Q: An arginine beside a row of tyrosines marks this site on the target, a methylated-DNA-[protein]-cysteine S-methyltransferase DNA binding domain-containing protein from Gammaproteobacteria.

The target is: MALIQTFNRKDVGKLNKRERIWQAVSRIPRGKVATYGQVARLAGLPGYARYVGYTMKMLPSGSKMPWFRVVNSQGQLSFPKHSEQYRAQQEKLEAEGVVFSEGKFCLQAYQWVID

The starting nanobody is: EVQLVESGGGLVQPGGSLRLSCAASGRTFGIIFEAWYRQAPGKGRELVAGIDSDGDTEYADSVKGRFTISRDNAKNTLYLQMNSLRPEDTAVYYCVALEKDPSDPEGDLGGEEVYWGQGTLVTVSS

Co-folded model of the target and the binder:
């Protein structure tokens, strides 16, 4: 008599790198920020800070993902200062209580601590 | 640093095909993503296709089913096979590469630095 296997081995899920980054960004709390490198490490992709920036440009229009909470480690926004994207990001961060002075904010005051 | 040189552009009739090549040279630290962007006259640059180091690909909706991105690791060359070309595909096509950045682990410069080629013109016209 042959034994019948009952286990199904087709239920393997895998997030691609972009999805892992988006998932990490979605966890940043209101009123907090994360650096590109911090997001990369949280996604299991150390050294991928530039790719994090790239994937933020791929968000669907109208996304509720908090893309604006991703900043550089200098306490600055990375878009050109006269761009609509820069203005939009700053306005969203200010609405969450981030205080800007001369185009910078105190990263230590707002950076998300995951410990 | 990486230098990217595109080739294979030209004039082609609607419905035709072209294959673009992008030869990468110079010292690389580990390319993690490569892409083709295009820019039509008077418009911004847009993503056409991308491929990561695991071989996962992505395509703009306007080119799905017609364009195929691939790379030859032995030749360090990225390709874009373009079939069923339309006049709307007329643009300068740019090769782009992202490297792993171990020297900027916190993203001091943000995530905006990439290597760009000089571009190759594709014209689809009868």
């Amino acid at each position: 008599m042959a034994l019948i296997q009952t286990f199904n081995r087709k239920d393997v899920g895998k997030l691609n790198k972009r999805e892992r980054i988006w998932q990490a960004v979605s966890r940043i709390p209101r009123g907090k920020v994360a650096t590109y490198g911090q997001v990369a490490r949280l996604a299991g992709l150390p050294g991928y800070a530039r790719y994090v920036g790239y994937t933020m440009k791929m968000l669907p229009s109208g996304s509720k993902m908090p893309w604006f909470r991703v900043v550089n480690s200098q306490g600055q926004l990375s878009f050109p200062k006269h761009s609509e994207q820069y203005r939009a990001q700053q306005e969203k961060l200010e609405a969450e209580g981030v205080v800007f002075s001369e185009g910078k904010f105190c990263l230590q005051a707002y950076q998300w601590v995951i410990d | 640093e990486v230098q990217l040189v595109e080739s294979g552009g030209g004039l082609v009739q609607p419905g035709g095909s072209l294959r673009l090549s992008c030869a990468a040279s110079g010292r690389t630290f580990g390319i993690i993503f490569e892409a083709w962007y295009r820019q039509a006259p008077g418009k911004g640059r847009e993503l056409v296709a991308g491929i990561d180091s695991d071989g996962d690909t992505e395509y703009a909706d306007s080119v799905k089913g017609r364009f195929t991105i691939s790379r030859d690791n032995a030749k360090n060359t990225l390709y874009l096979q373009m079939n069923s070309l339309r006049p709307e595909d007329t643009a300068v096509y740019y090769c782009v590469a992202l490297e792993k950045d171990p020297s900027d682990p916190e993203g001091d410069l943000g995530g905006e630095e990439v290597y760009w080629g000089q571009g190759t013109l594709v014209t689809v016209s009868s």

How do they meet?

A: Every structure and binding effect here is computed rather than measured. Numbering runs sequentially along each chain, without an antibody scheme. The binder's I32, F33 and L98 rest against the target's Y48, Y51 and Y54. Acidic residues in the binder's CDR2 loop pair with target K17 and R18, and others in CDR3 with R41 and that arginine, R50.

Q: Judge the V114D variant: does predicted binding drop?

A: No, it climbs. Valine at this CDR3 position has no steady contact, whereas aspartate forms a salt bridge with target R50. A polar side chain probably suits the arginine's surroundings better. This becomes the working design.

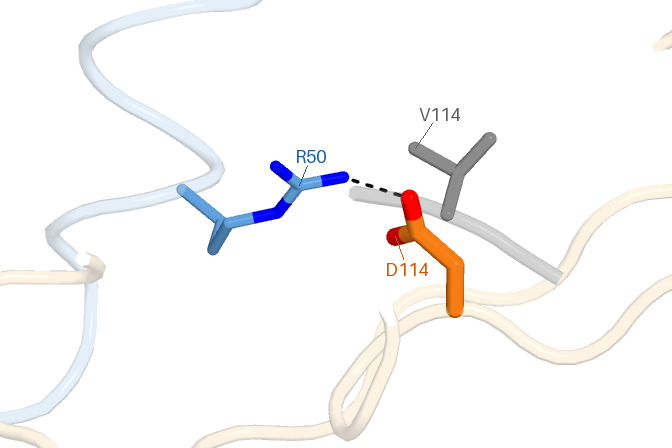
V114D is shown beside target R50, with the old side chain gray, the new one orange and the target blue. Dashes in these pictures mark polar contacts in a single prediction; the text goes by what most predictions agree on, which may be fewer bonds.

Q: How does E34M with G110A compare with the working design in predicted affinity?

A: It matches closely. Binder position 34 in CDR1 makes no lasting contact either way. In CDR3, alanine rests on target R50, which glycine only grazes, but the pair brings no clear gain and is set aside.

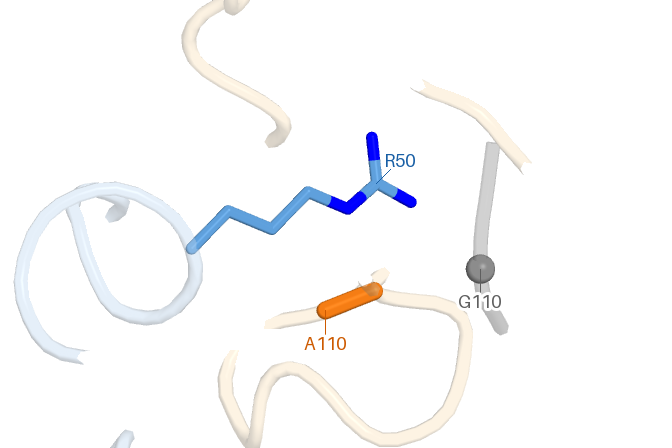
G110A is shown with target R50.

Q: Is D54L predicted to be an improvement?

A: No, a large step backward. Leucine cannot make the salt bridge that joins CDR2's D54 to target K17, which is the likely cause. The variant cannot be placed reliably on the target, so its contacts are unknown.

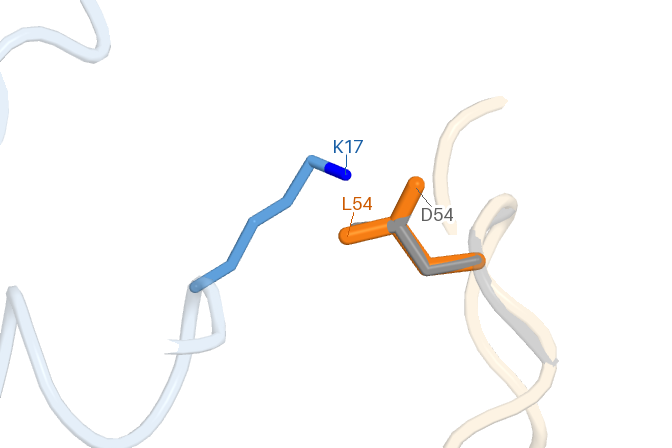
D54L is laid onto the earlier design's pose beside target K17.

Q: Tell me whether D114N leaves modelled binding better or worse.

A: Neither; it looks about equal. Asparagine only brushes target R50, and binder E58 loses contact with target M58. The salt bridge thus seems dispensable, and polarity may be enough here. The working design keeps D114.

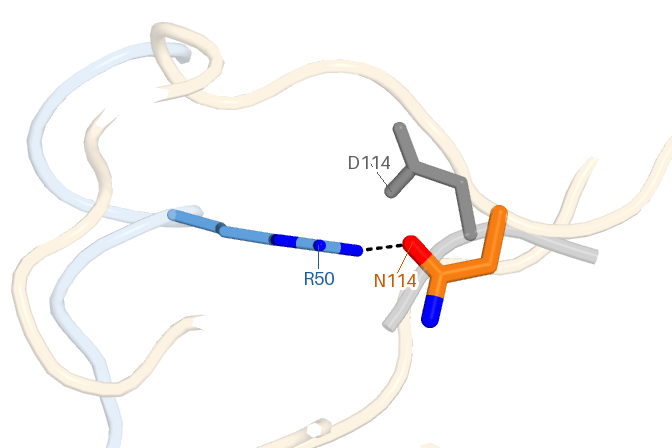
D114N is shown with target R50.

Q: Is K100V with D101L expected to enhance or reduce affinity?

A: It is expected to do neither. In CDR3, valine lies against target G47 and Y48 as lysine does. Leucine loses D101's backbone hydrogen bond to target G47, and binder D108 loses one to the backbone of target S73. The contacts do not explain why this costs so little, and neither substitution is kept.

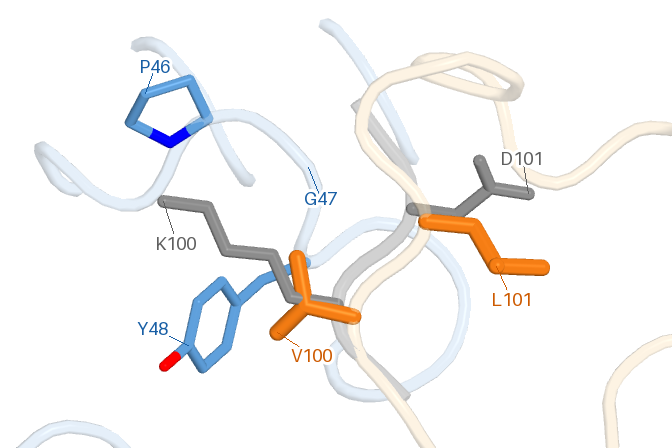
K100V and D101L are shown with target P46, G47 and Y48.

Q: Judge F33L: does computed binding drop?

A: No, it climbs sharply. This CDR1 residue sits against target Y51 and Y54 both before and after, and the binder's neighbouring I32 now reaches Y51 too. The smaller leucine may let the loop settle more closely on the tyrosines. F33L joins the working design.

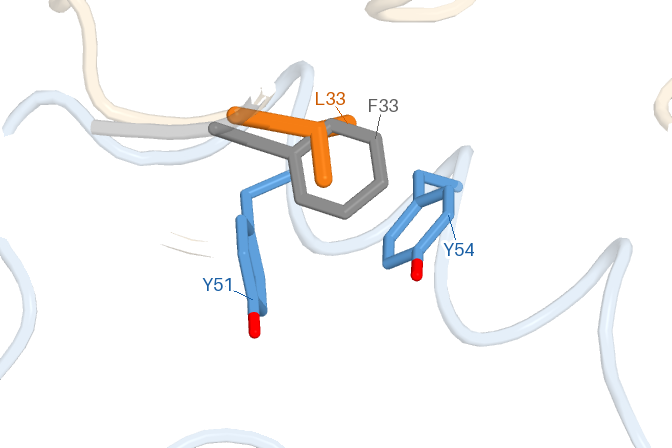
F33L is shown with target Y51 and Y54.

Q: How does L33Y with K100Y compare in predicted affinity?

A: It falls short of the working design. Both positions keep their partners, and the binder gains contacts with target Y54 and K57 through Y37 and L98. However, binder I32 leaves target Y51, and binder E58 leaves target Y54. A ring at 33 may again hinder the fit, though the two substitutions are not separated.

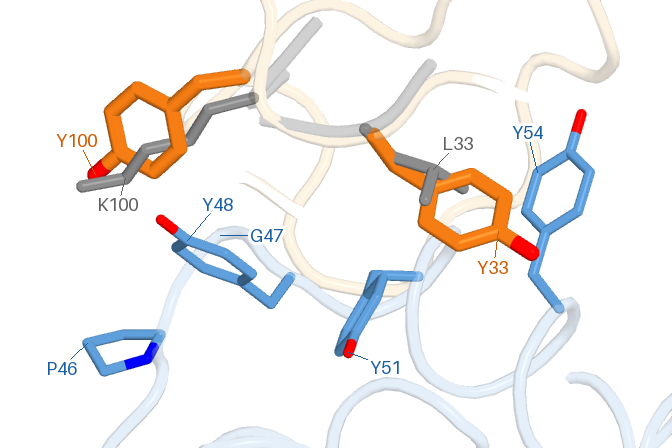
K100Y and L33Y are shown with target P46, G47, Y48, Y51 and Y54.

Q: Is K100Y with E112Y a predicted improvement?

A: No, roughly equal, so it is not kept. Binder Y100 still meets target G47 and Y48, while CDR3 position 112 gives up a faint contact with target R50. This hints that L33Y causes the previous decline, without proving it.

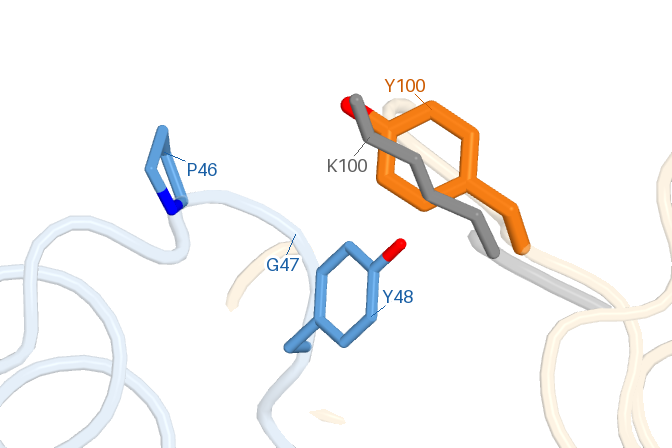
K100Y is shown with target P46, G47 and Y48.

Q: Does L33S with L98E leave modelled binding better or worse?

A: Far worse, with no dependable pose. Binder L33 covers target Y51 and Y54, and L98 in CDR3 covers R50 and Y51. A small polar residue and a charged one probably strip away this hydrophobic packing, but the share of each is unknown.

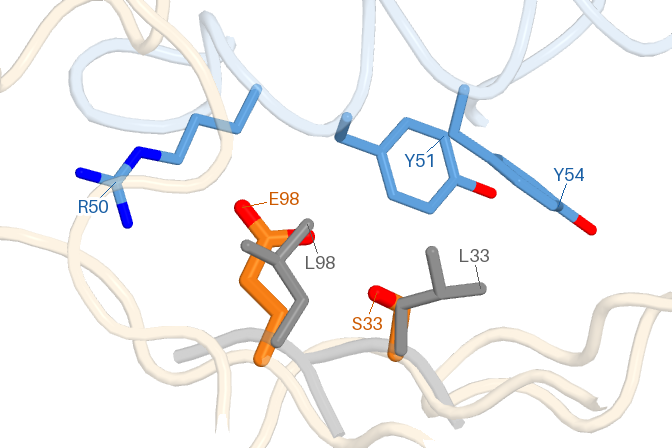
L98E and L33S are laid onto the earlier design's pose beside target R50, Y51 and Y54.

Q: Is I32V expected to be affinity-enhancing or affinity-reducing?

A: It is expected to be reducing. Isoleucine in CDR1 spans target Y48 and Y51, while valine, one carbon smaller, reaches only Y48. Binder T57 also loses a backbone hydrogen bond to target R18, and binder E58 leaves target Y54. The extra reach appears to matter.

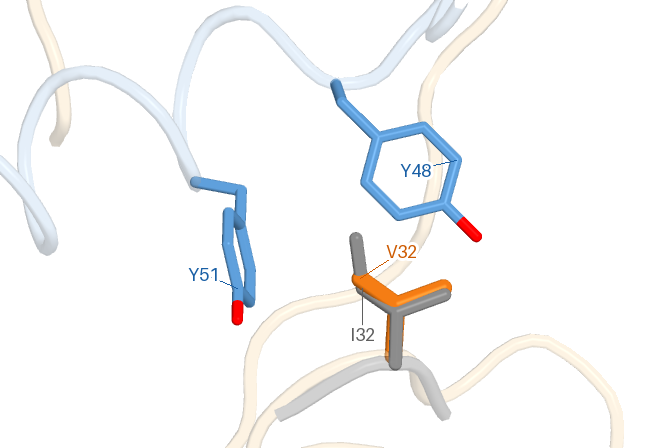
I32V is shown with target Y48 and Y51.

Q: Judge G50V: does predicted binding drop?

A: No, it holds steady. This CDR2 glycine hardly meets target Y54 and M58, whereas valine rests on M58. Binder Y37 and L98 gain contact with target Y54 as binder E58 loses it, possibly an even trade. Glycine stays.

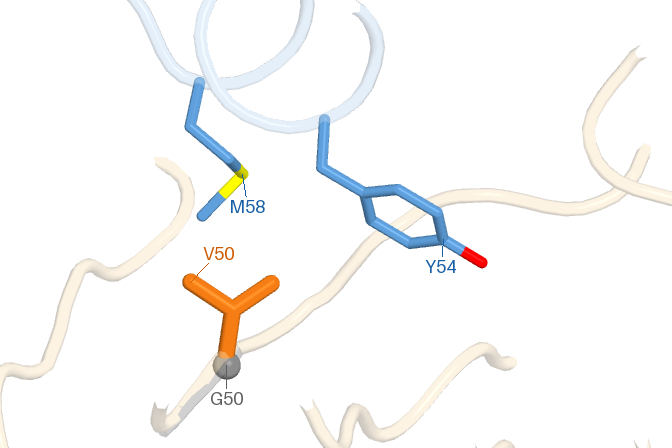
G50V is shown with target Y54 and M58.

Q: How does L33I with G107D compare in computed affinity?

A: It falls short. Isoleucine still meets target Y51 and Y54, and the new CDR3 aspartate only skims target A49. Hydrogen bonds to target R18, G37 and S73 disappear, while others form to K57 and R50. Either altered branching or the loss of a flexible glycine could be shifting the loops.

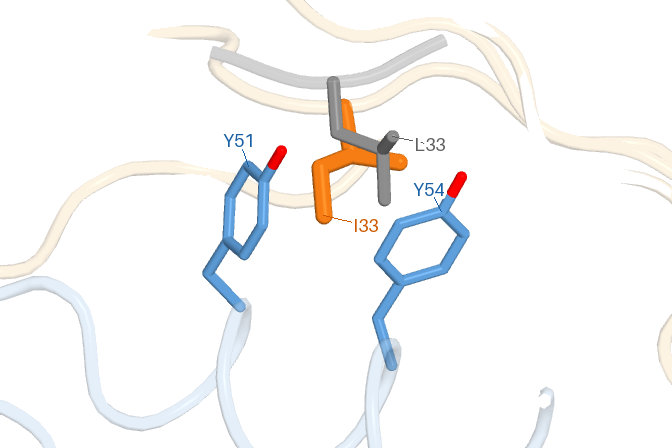
L33I is shown with target Y51 and Y54.

Q: Is D54W predicted to improve on the working design?

A: No, it is a long step backward. Tryptophan lies against target K17 but cannot pair with its charge, and binder I32 loses target Y51. Together with D54L, this suggests that hydrophobic bulk cannot replace the salt bridge.

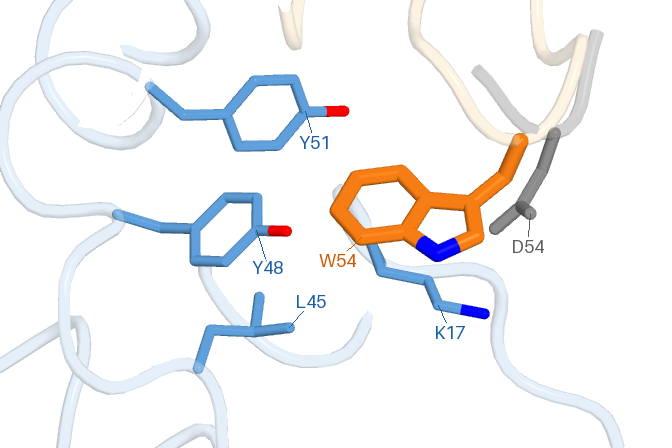
D54W is shown with target K17, L45, Y48 and Y51.

Q: Tell me whether G50S leaves predicted binding better or worse.

A: Worse. Serine finds no stable partner, and the shifts elsewhere match those with G50V. It may disturb the same neighbours without valine's compensating contact with target M58.

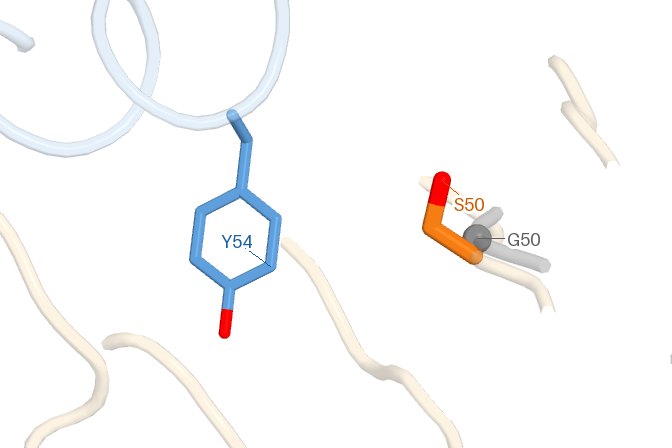
G50S is shown with target Y54.

Q: Is K100G with E113F expected to enhance or reduce affinity?

A: It is expected to enhance it. Glycine gives up most of lysine's contact with target G47 and Y48, and phenylalanine just grazes target R50 and Y54, where glutamate has no steady partner in the working design. The gains lie elsewhere: binder D52 forms a salt bridge with target K17, and binder Y37 and the G111 backbone hydrogen-bond to target K57 and R50, respectively. CDR3 may be resettling, though neither substitution can take sole credit. Both are carried forward.

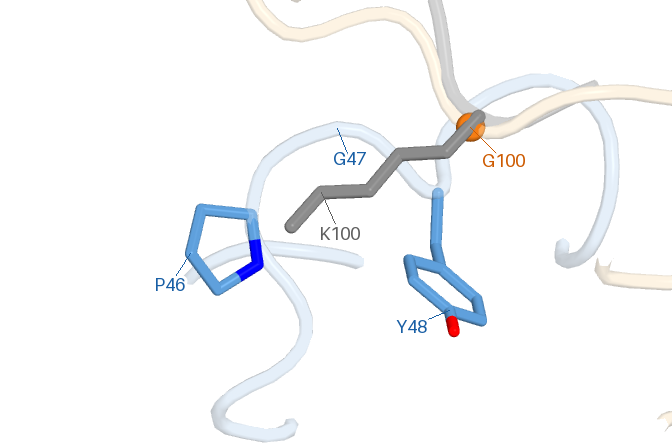
K100G is shown with target P46, G47 and Y48.

Q: Judge G111W: does modelled binding drop?

A: Yes, it drops. Tryptophan in CDR3 touches target R50, K57 and S78, but glycine's backbone hydrogen bond to R50 goes, as does the salt bridge from binder E112 to target K57. The added packing apparently cannot repay those losses.

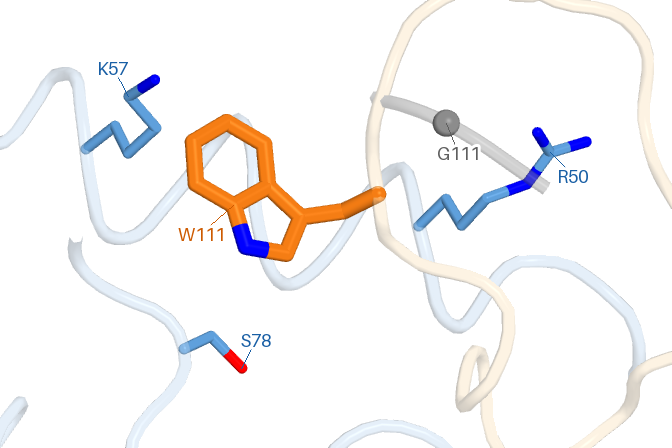
G111W is shown with target R50, K57 and S78, with the old binder laid onto the new pose.

Q: How does D101Q compare in predicted affinity?

A: It matches the working design closely and is not adopted. Glutamine adds contact with target R50 and keeps the hydrogen bond to target G47. That bond joins two backbones, which may explain the tolerance.

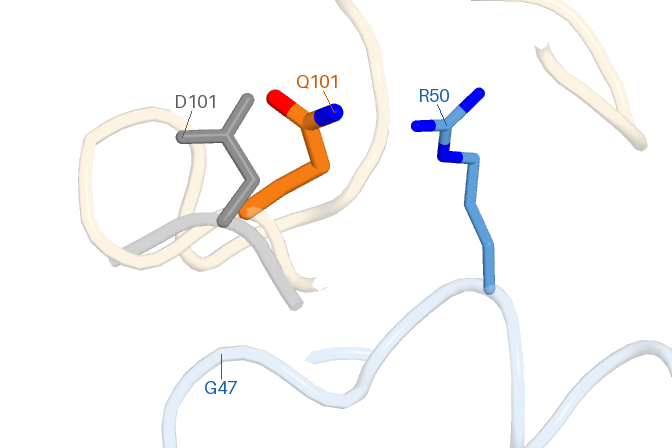
D101Q is shown with target G47 and R50.

Q: Which design ranks best overall?

A: The one carrying F33L, K100G, E113F and V114D. It is predicted to bind far better than the start, with a confidently modelled interface.

Its sequence is: EVQLVESGGGLVQPGGSLRLSCAASGRTFGIILEAWYRQAPGKGRELVAGIDSDGDTEYADSVKGRFTISRDNAKNTLYLQMNSLRPEDTAVYYCVALEGDPSDPEGDLGGEFDYWGQGTLVTVSS

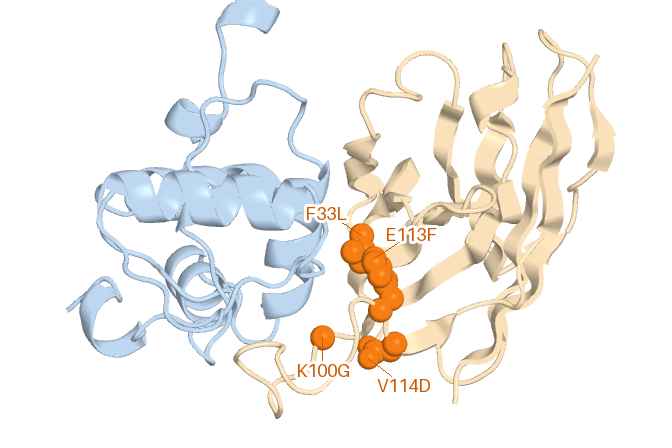
The final complex shows the target in pale blue, the binder in pale orange and the side chains that differ from the start as orange spheres.

Q: What does this target want from a binder?

A: The predictions favor aliphatic side chains against the target's tyrosines: isoleucine at binder position 32, leucine at 33 and probably leucine at 98. They favor aspartate at binder 54 facing target K17, and a polar residue at 114 near target R50. Binder D52, E58, E106 and E112 add salt bridges to target K17, R18, R41 and K57, respectively, though none is tested alone. G100 and F113 are favored as a pair, while position 101 is tolerant.

On the binder, the predictions argue against hydrophobic replacements at 54, aromatic rings at 33, a shorter side chain at 32, serine at 50, tryptophan at 111, and making 33 and 98 polar together.